Student: The target is an HK97 gp10 family phage protein from Tenacibaculum, and the site spans helices and loops. The binder is an antibody Fv.

The target sequence is: MATLKEQLDRVKKLNPTRISKILFDSIRSIEKDLIEINTENQLSEGVDSEGKRLFNKRTKRSVYSPLTEEISGGRKKAGTPYTLEDTGDFYKGFFIETKKDKAVFSSKDSKTPLLVAEYGEIFGLTDKNLEAVIQKKLLPLLQKEIRRTLGI

The starting binder is: VH: QVQLVQSGAEVKKPGASVKVSCKASGYTFTFWLINWVRQAPRQGLEWMGMIDPADGETRYAQKFKDRVTMTRDTSTSTVYMELSSLRSEDTAVYYCARSPPFSGSPGPLNYWGQGTLVTVSS VL: DIVMTQTPLSLSVTPGQPASISCRSSESLVDDEGRNLLYWYLHKPGQPPQLLIYLASKRRSGVPDRFSGSGSGTDFTLKISRVEAEDVGVYYCMQGRQFPPTFGGGTKVEIK

In silico complex, binder last:
Amino acid sequence: MATLKEQLDRVKKLNPTRISKILFDSIRSIEKDLIEINTENQLSEGVDSEGKRLFNKRTKRSVYSPLTEEISGGRKKAGTPYTLEDTGDFYKGFFIETKKDKAVFSSKDSKTPLLVAEYGEIFGLTDKNLEAVIQKKLLPLLQKEIRRTLGI
Amino acid sequence: QVQLVQSGAEVKKPGASVKVSCKASGYTFTFWLINWVRQAPRQGLEWMGMIDPADGETRYAQKFKDRVTMTRDTSTSTVYMELSSLRSEDTAVYYCARSPPFSGSPGPLNYWGQGTLVTVSS
Amino acid sequence: DIVMTQTPLSLSVTPGQPASISCRSSESLVDDEGRNLLYWYLHKPGQPPQLLIYLASKRRSGVPDRFSGSGSGTDFTLKISRVEAEDVGVYYCMQGRQFPPTFGGGTKVEIK
Repeated sequence: MATLKEQLDRVKKLNPTRISKILFDSIRSIEKDLIEINTENQLSEGVDSEGKRLFNKRTKRSVYSPLTEEISGGRKKAGTPYTLEDTGDFYKGFFIETKKDKAVFSSKDSKTPLLVAEYGEIFGLTDKNLEAVIQKKLLPLLQKEIRRTLGI
Repeated sequence: QVQLVQSGAEVKKPGASVKVSCKASGYTFTFWLINWVRQAPRQGLEWMGMIDPADGETRYAQKFKDRVTMTRDTSTSTVYMELSSLRSEDTAVYYCARSPPFSGSPGPLNYWGQGTLVTVSS
Repeated sequence: DIVMTQTPLSLSVTPGQPASISCRSSESLVDDEGRNLLYWYLHKPGQPPQLLIYLASKRRSGVPDRFSGSGSGTDFTLKISRVEAEDVGVYYCMQGRQFPPTFGGGTKVEIK
């Protein structure tokens, strides 16, 4: 049987640094799923990371023009909301980088600086989607790892 | 690549049960919902229910509520659908399909298994 | 339950010609955020159904741009600008507004 000292030593392993590591390991384990939400369930729906319609700050438009449809060879239909998908290279370049105190979404595609400049907040989950991911998916992973650490 | 692979075709007698499996790969099994949809001969598509593999929570269509059970095994990334008290009208192709986890309403079925033919005949 | 009505039941189309499929719901499919919770699937012979269009008008990645969805509220349309041999199959609309999700009766598209 574990002694009180052994139980206390296990609890001490749950310091802020250790909890942060468990959290980021959990985020990395679902990285592909999180990226799919950002691209397929937000951007593809014409929605930025703040839950707003994608809006081009330079042209003051939220839908493709007839000229854009012609230039894209029909991939971008006039009058439909922006998605930033174009050829798919922007979406394919998505990754999550973990830093000391945050997880950062970005894309390796060469158009990324232009898209950020023109559309603003396009990386990350909306508050609604983030809350759902935390409650339904991340917390269960974190609880499982905490229980393993505590021996319960 | 997201993939859902189902168990093989089955032939059953009326009154028996059938258990169809759906093995997921290429994504985090516990992140997405799994739905079951069937198609009887010369009929359209019919939703039977869904399961959240993270905690095993289910929702069943009222038509099947008393006869269907959906379960999962996280160690094998597999969902099961069991339909009991089979009747001839349960002859159908049964599909599993993945949907997003986030809404209080049905989501798009973005990936489908290959289907499992269940034939119920005397 | 929301009833989904598709028309026509079948289409026989000359290759390269357009096709249009109608889907009507018994109740509005608009959610509190203004989205139309309507989805289109293609069930090709010998394959599982595949998602083509979500939220009435958004093409899924990898779906050819000859497919387009439109409509709002209770009336929705799937259009194929130039039907190809690979487009043969049964097209279904599905509502995602409330449980249970329900499908239209299907529209068979074939080449004549």

How do they meet?

Tutor: All structures and outcomes here are computational predictions, with no experimental measurement behind them. Numbering is sequential along each chain; H: and L: mark the binder's heavy and light chains, and unprefixed residues are the target's. The heavy chain sets aromatic rings against a helical patch around Ile37, with salt bridges to Glu36 and Lys137. The light chain reaches Ser44, Glu45 and a loop at Arg75. Each variant is compared with the reference, the best design so far.

Student: Does swapping L:Arg35 to Glu disrupt association with the target?

Tutor: Yes, predicted association is weaker. This CDR-L1 arginine forms a salt bridge with Glu45, though it also lies near the positive Lys128. The variant has no reliable pose, but placing an acid opposite Glu45 probably costs more than relieving that repulsion gains.

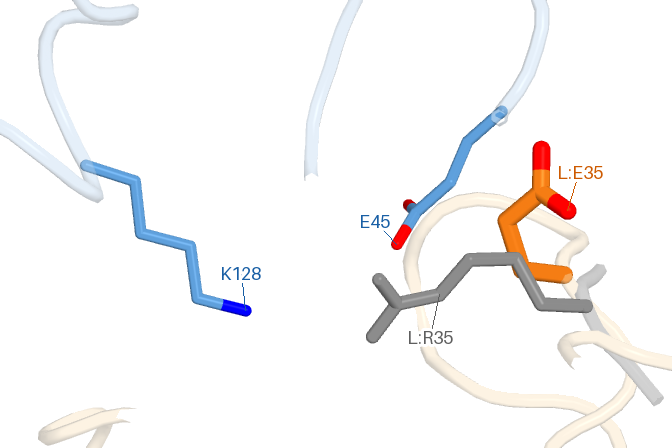
L:Arg35 to Glu, with the old side chain gray, the new one orange, and target residues Glu45 and Lys128 blue. The close-ups each come from a single predicted structure, whose polar contacts are dashed; the text follows the consensus of the predictions, so the two can differ.

Student: How does H:Phe102 to Tyr affect the thermodynamic favourability of binding?

Tutor: It goes down sharply in the prediction. The CDR-H3 phenylalanine rests against Ile37, Asn129, Ala132 and Val133. Tyrosine's placement is uncertain, but its hydroxyl may be costly to bury on this largely nonpolar surface.

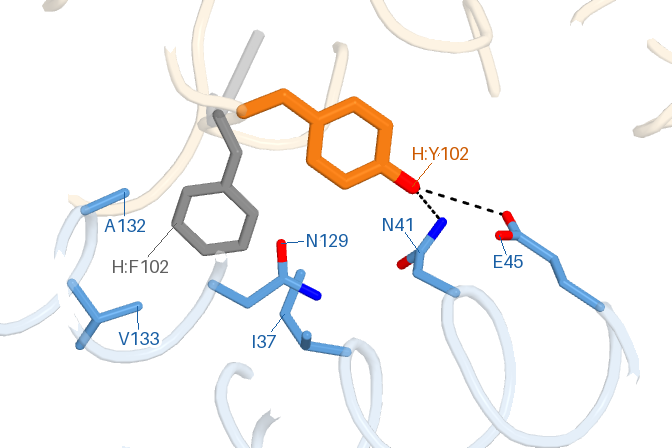
H:Phe102 to Tyr near target residues Ile37, Asn129, Ala132 and Val133.

Student: Is binding lower or higher with H:Arg98 to Asn and H:Phe102 to Tyr together?

Tutor: Much lower, as modelled, and without a dependable pose. H:Arg98, also in CDR-H3, makes a salt bridge with Glu36 that neutral asparagine cannot keep. The tyrosine fares badly alone, so the asparagine's share is unknown.

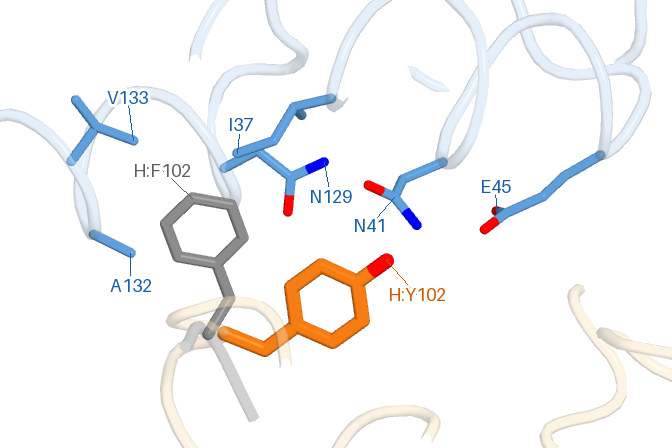
H:Phe102 to Tyr in the paired variant, with target residues Ile37, Asn129, Ala132 and Val133.

Student: Does L:Lys58 to Gln disrupt association?

Tutor: No, association is predicted to improve, and this variant becomes the reference. The CDR-L2 lysine lies against Glu45, while glutamine only grazes Ser44, Pro81 and Thr83. A neutral amide may suit this edge better, but such light contacts do not explain the gain.

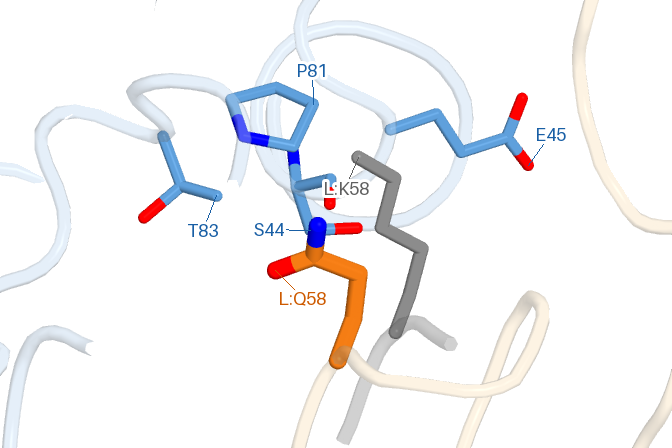
L:Lys58 to Gln beside target residues Ser44, Glu45, Pro81 and Thr83.

Student: What does H:Arg98 to Leu do to the favourability of binding?

Tutor: Computed favourability falls steeply. Leucine has neither the charge nor the reach to pair with Glu36 as arginine does. No trustworthy pose emerges, but this single swap suggests that the salt bridge matters.

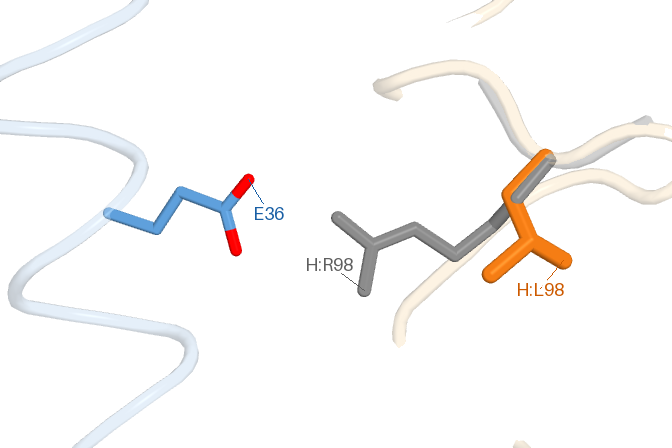
H:Arg98 to Leu, overlaid on the reference pose beside target residue Glu36.

Student: Is binding lower or higher after H:Thr28 to Val?

Tutor: Lower, by prediction. This CDR-H1 threonine touches Ile30 and hydrogen bonds to Asp33 and the backbone of Ser29. Valine sits against Ile30 and Asp33 and bonds to Asp33 through its own backbone, but the Ser29 bond is gone. Since the side chains are similar in size, the missing hydroxyl is the likely cause.

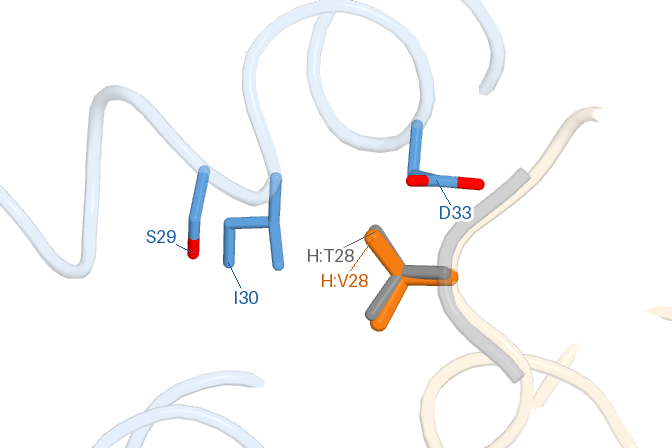
H:Thr28 to Val with target residues Ser29, Ile30 and Asp33.

Student: Does combining H:Ser103 to Phe with L:Arg59 to Tyr disrupt association?

Tutor: No, modelled association is promoted, and both swaps join the reference. In CDR-H3, serine has no lasting target contact, whereas phenylalanine leans on Lys136. In CDR-L2, arginine's hydrogen bond to the Arg75 backbone gives way to tyrosine lying against Lys77. H:Asp55 also gains a salt bridge with Lys136. Both rings may benefit from the hydrocarbon part of a lysine, but neither swap can be credited alone.

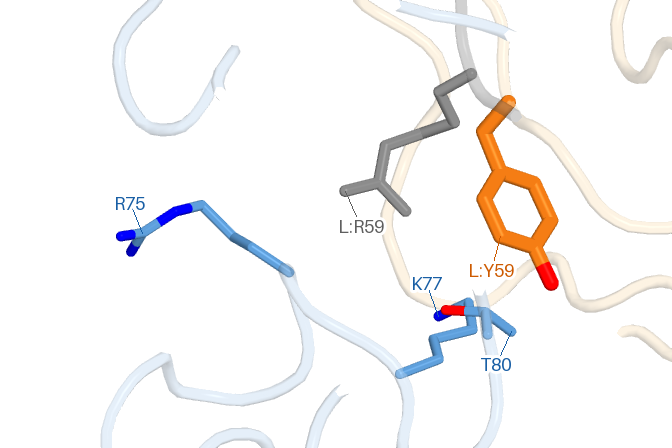
L:Arg59 to Tyr near target residues Arg75, Lys77 and Thr80.

Student: How is favourability affected by H:Leu33 to Asp plus H:Pro101 to Ile?

Tutor: It is predicted to drop greatly. The CDR-H1 leucine only brushes Lys137, and the CDR-H3 proline lightly meets Ile37, Ala132 and Lys137. The new contacts are uncertain. Burying a charge or losing proline's rigidity could distort the loops, but the two effects cannot be separated.

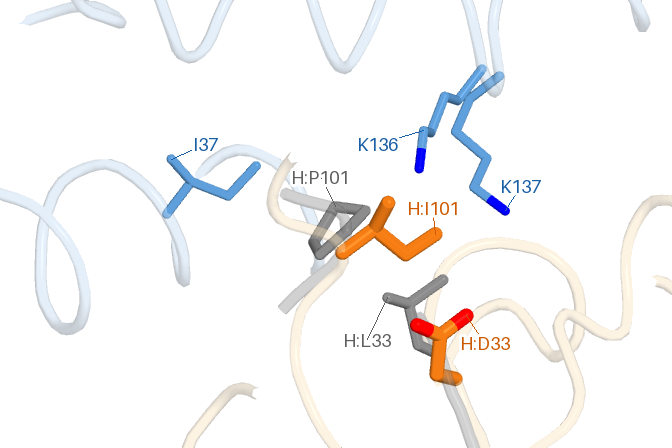
H:Leu33 to Asp and H:Pro101 to Ile, with target residues Ile37, Lys136 and Lys137.

Student: Is binding lower or higher after H:Phe31 to Asn?

Tutor: Expected binding is far lower. This CDR-H1 ring nestles among Ile30, Asp33, Leu34, Ile37, Val133 and Lys137, while its backbone hydrogen bonds to Lys137. The variant cannot be placed reliably; presumably small, polar asparagine fails to cover that hydrophobic patch.

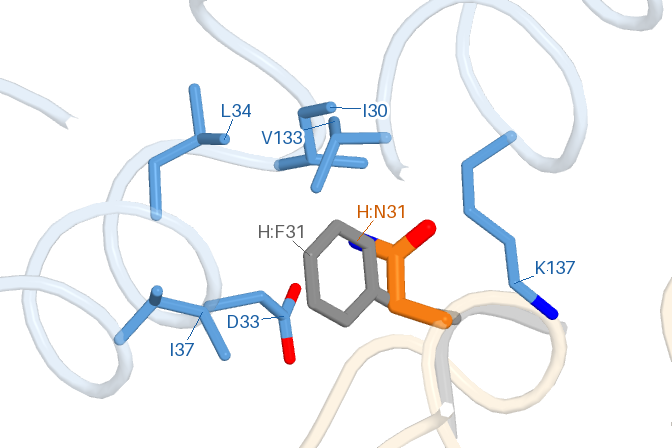
H:Phe31 to Asn, overlaid on the reference pose among target residues Ile30, Leu34, Ile37 and Val133.

Student: Do H:Thr30 to Arg and H:Pro101 to Ile together disrupt association?

Tutor: Yes, severely in the prediction, leaving the pose unresolved. The CDR-H1 threonine bonds to Lys137 through its backbone, and arginine might repel that lysine. Both variants replacing H:Pro101 fare badly, which casts suspicion on that swap without isolating it.

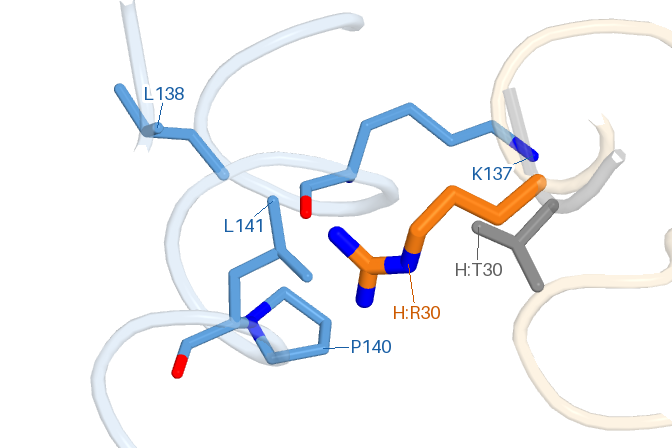
H:Thr30 to Arg, overlaid on the reference pose near target residues Lys137, Leu138, Pro140 and Leu141.

Student: What happens to favourability on returning L:Gln58 to Lys?

Tutor: It goes down, as computed, so glutamine stays. In the current reference, glutamine rests on Glu45 and hydrogen bonds to its backbone. Lysine touches Glu45 and Pro81 without that bond, and L:Tyr54 loses its packing against Glu45. These losses may explain the preference for the amide here.

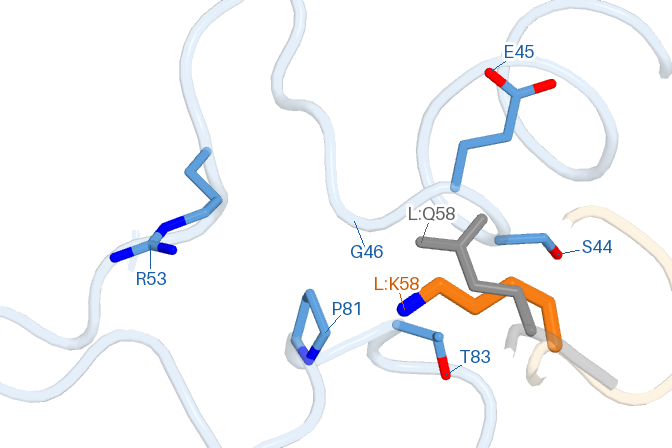
L:Gln58 to Lys near target residues Ser44, Glu45, Pro81 and Thr83.

Student: Is binding lower or higher after L:Pro101 to Ile?

Tutor: Predicted binding is higher, and the swap enters the reference. Neither residue at this CDR-L3 position keeps contact with the target, so the contacts offer no explanation. An indirect effect on loop shape is possible.

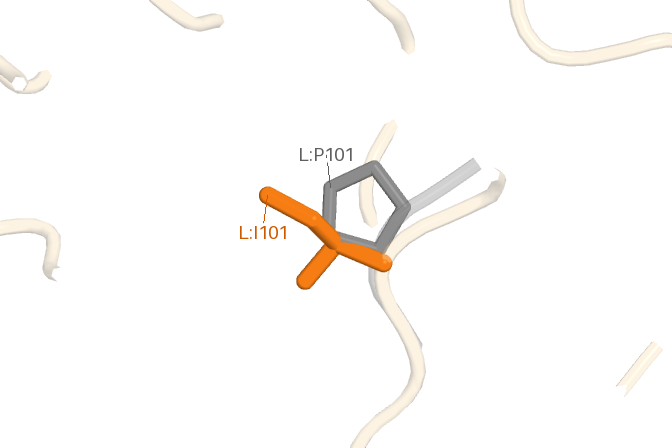
L:Pro101 to Ile, with no target residue close enough to draw.

Student: Does L:Gly96 to Ser disrupt association?

Tutor: No, modelled association is essentially unaffected, and the reference keeps glycine. Neither residue, again in CDR-L3, engages the target consistently.

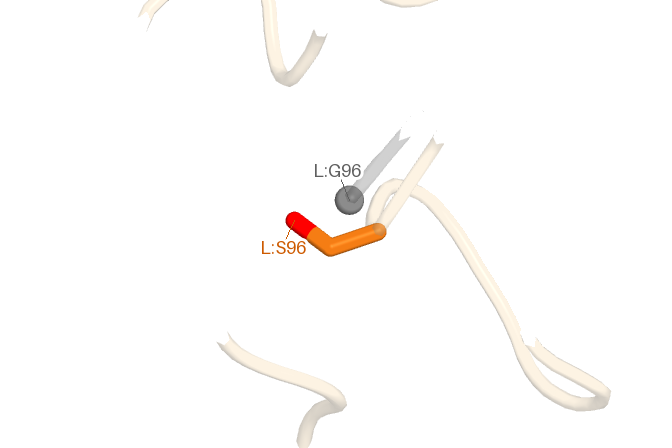
L:Gly96 to Ser, with no target residue within drawing range.

Student: How does favourability respond to H:Phe31 to Tyr with L:Tyr54 to Arg?

Tutor: It falls a long way in the prediction, with no convincing pose. The first swap brings a hydroxyl to the hydrophobic patch around H:Phe31. The second removes a framework tyrosine that lies against Ser44 and hydrogen bonds to its side chain and backbone. Either or both could be responsible.

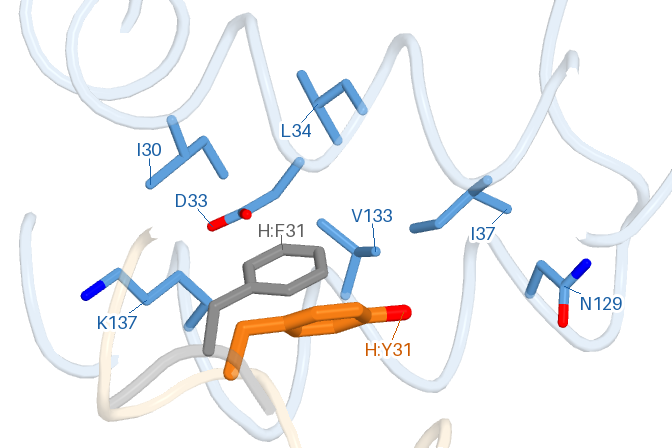
H:Phe31 to Tyr among target residues Ile30, Leu34, Ile37 and Val133.

Student: Which design ranks best overall?

Tutor: The one carrying H:Ser103 to Phe, L:Lys58 to Gln, L:Arg59 to Tyr and L:Pro101 to Ile. Its predicted binding is far better than the starting design's, with moderate confidence in the interface.

Its sequence is: VH: QVQLVQSGAEVKKPGASVKVSCKASGYTFTFWLINWVRQAPRQGLEWMGMIDPADGETRYAQKFKDRVTMTRDTSTSTVYMELSSLRSEDTAVYYCARSPPFFGSPGPLNYWGQGTLVTVSS VL: DIVMTQTPLSLSVTPGQPASISCRSSESLVDDEGRNLLYWYLHKPGQPPQLLIYLASQYRSGVPDRFSGSGSGTDFTLKISRVEAEDVGVYYCMQGRQFPITFGGGTKVEIK

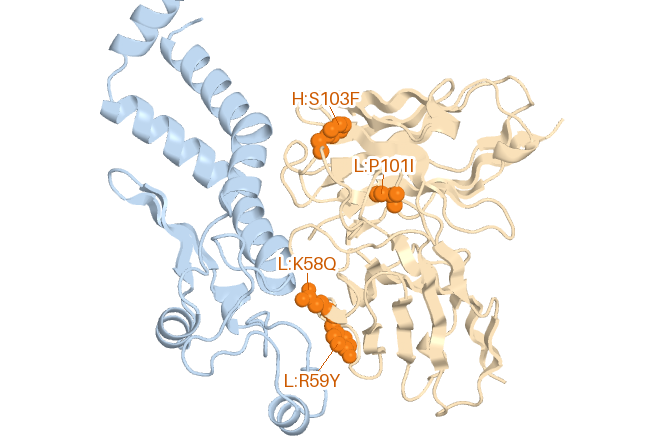
The final complex, with the target pale blue, the binder pale orange and side chains that differ from the start as orange spheres.

Student: What does this target want from a binder?

Tutor: The predictions favor an aromatic core around Ile37, made of H:Phe31, H:Trp32 and H:Phe102. Complementary charges surround it: H:Arg98 meets Glu36, L:Arg35 meets Glu45, and H:Asp52, H:Asp55 and H:Glu57 meet Lys136, with H:Asp52 also reaching Lys137. At the edges, they favor a hydroxyl at H:Thr28 and a neutral amide at L:Gln58, while L:Tyr54 bonds to Ser44. H:Phe103 and L:Tyr59 are favored as a pair, each against a target lysine, and L:Ile101 for reasons unknown.

They argue against putting polar groups in place of either core phenylalanine, removing the charge of either bridging arginine, and, less certainly, replacing H:Pro101.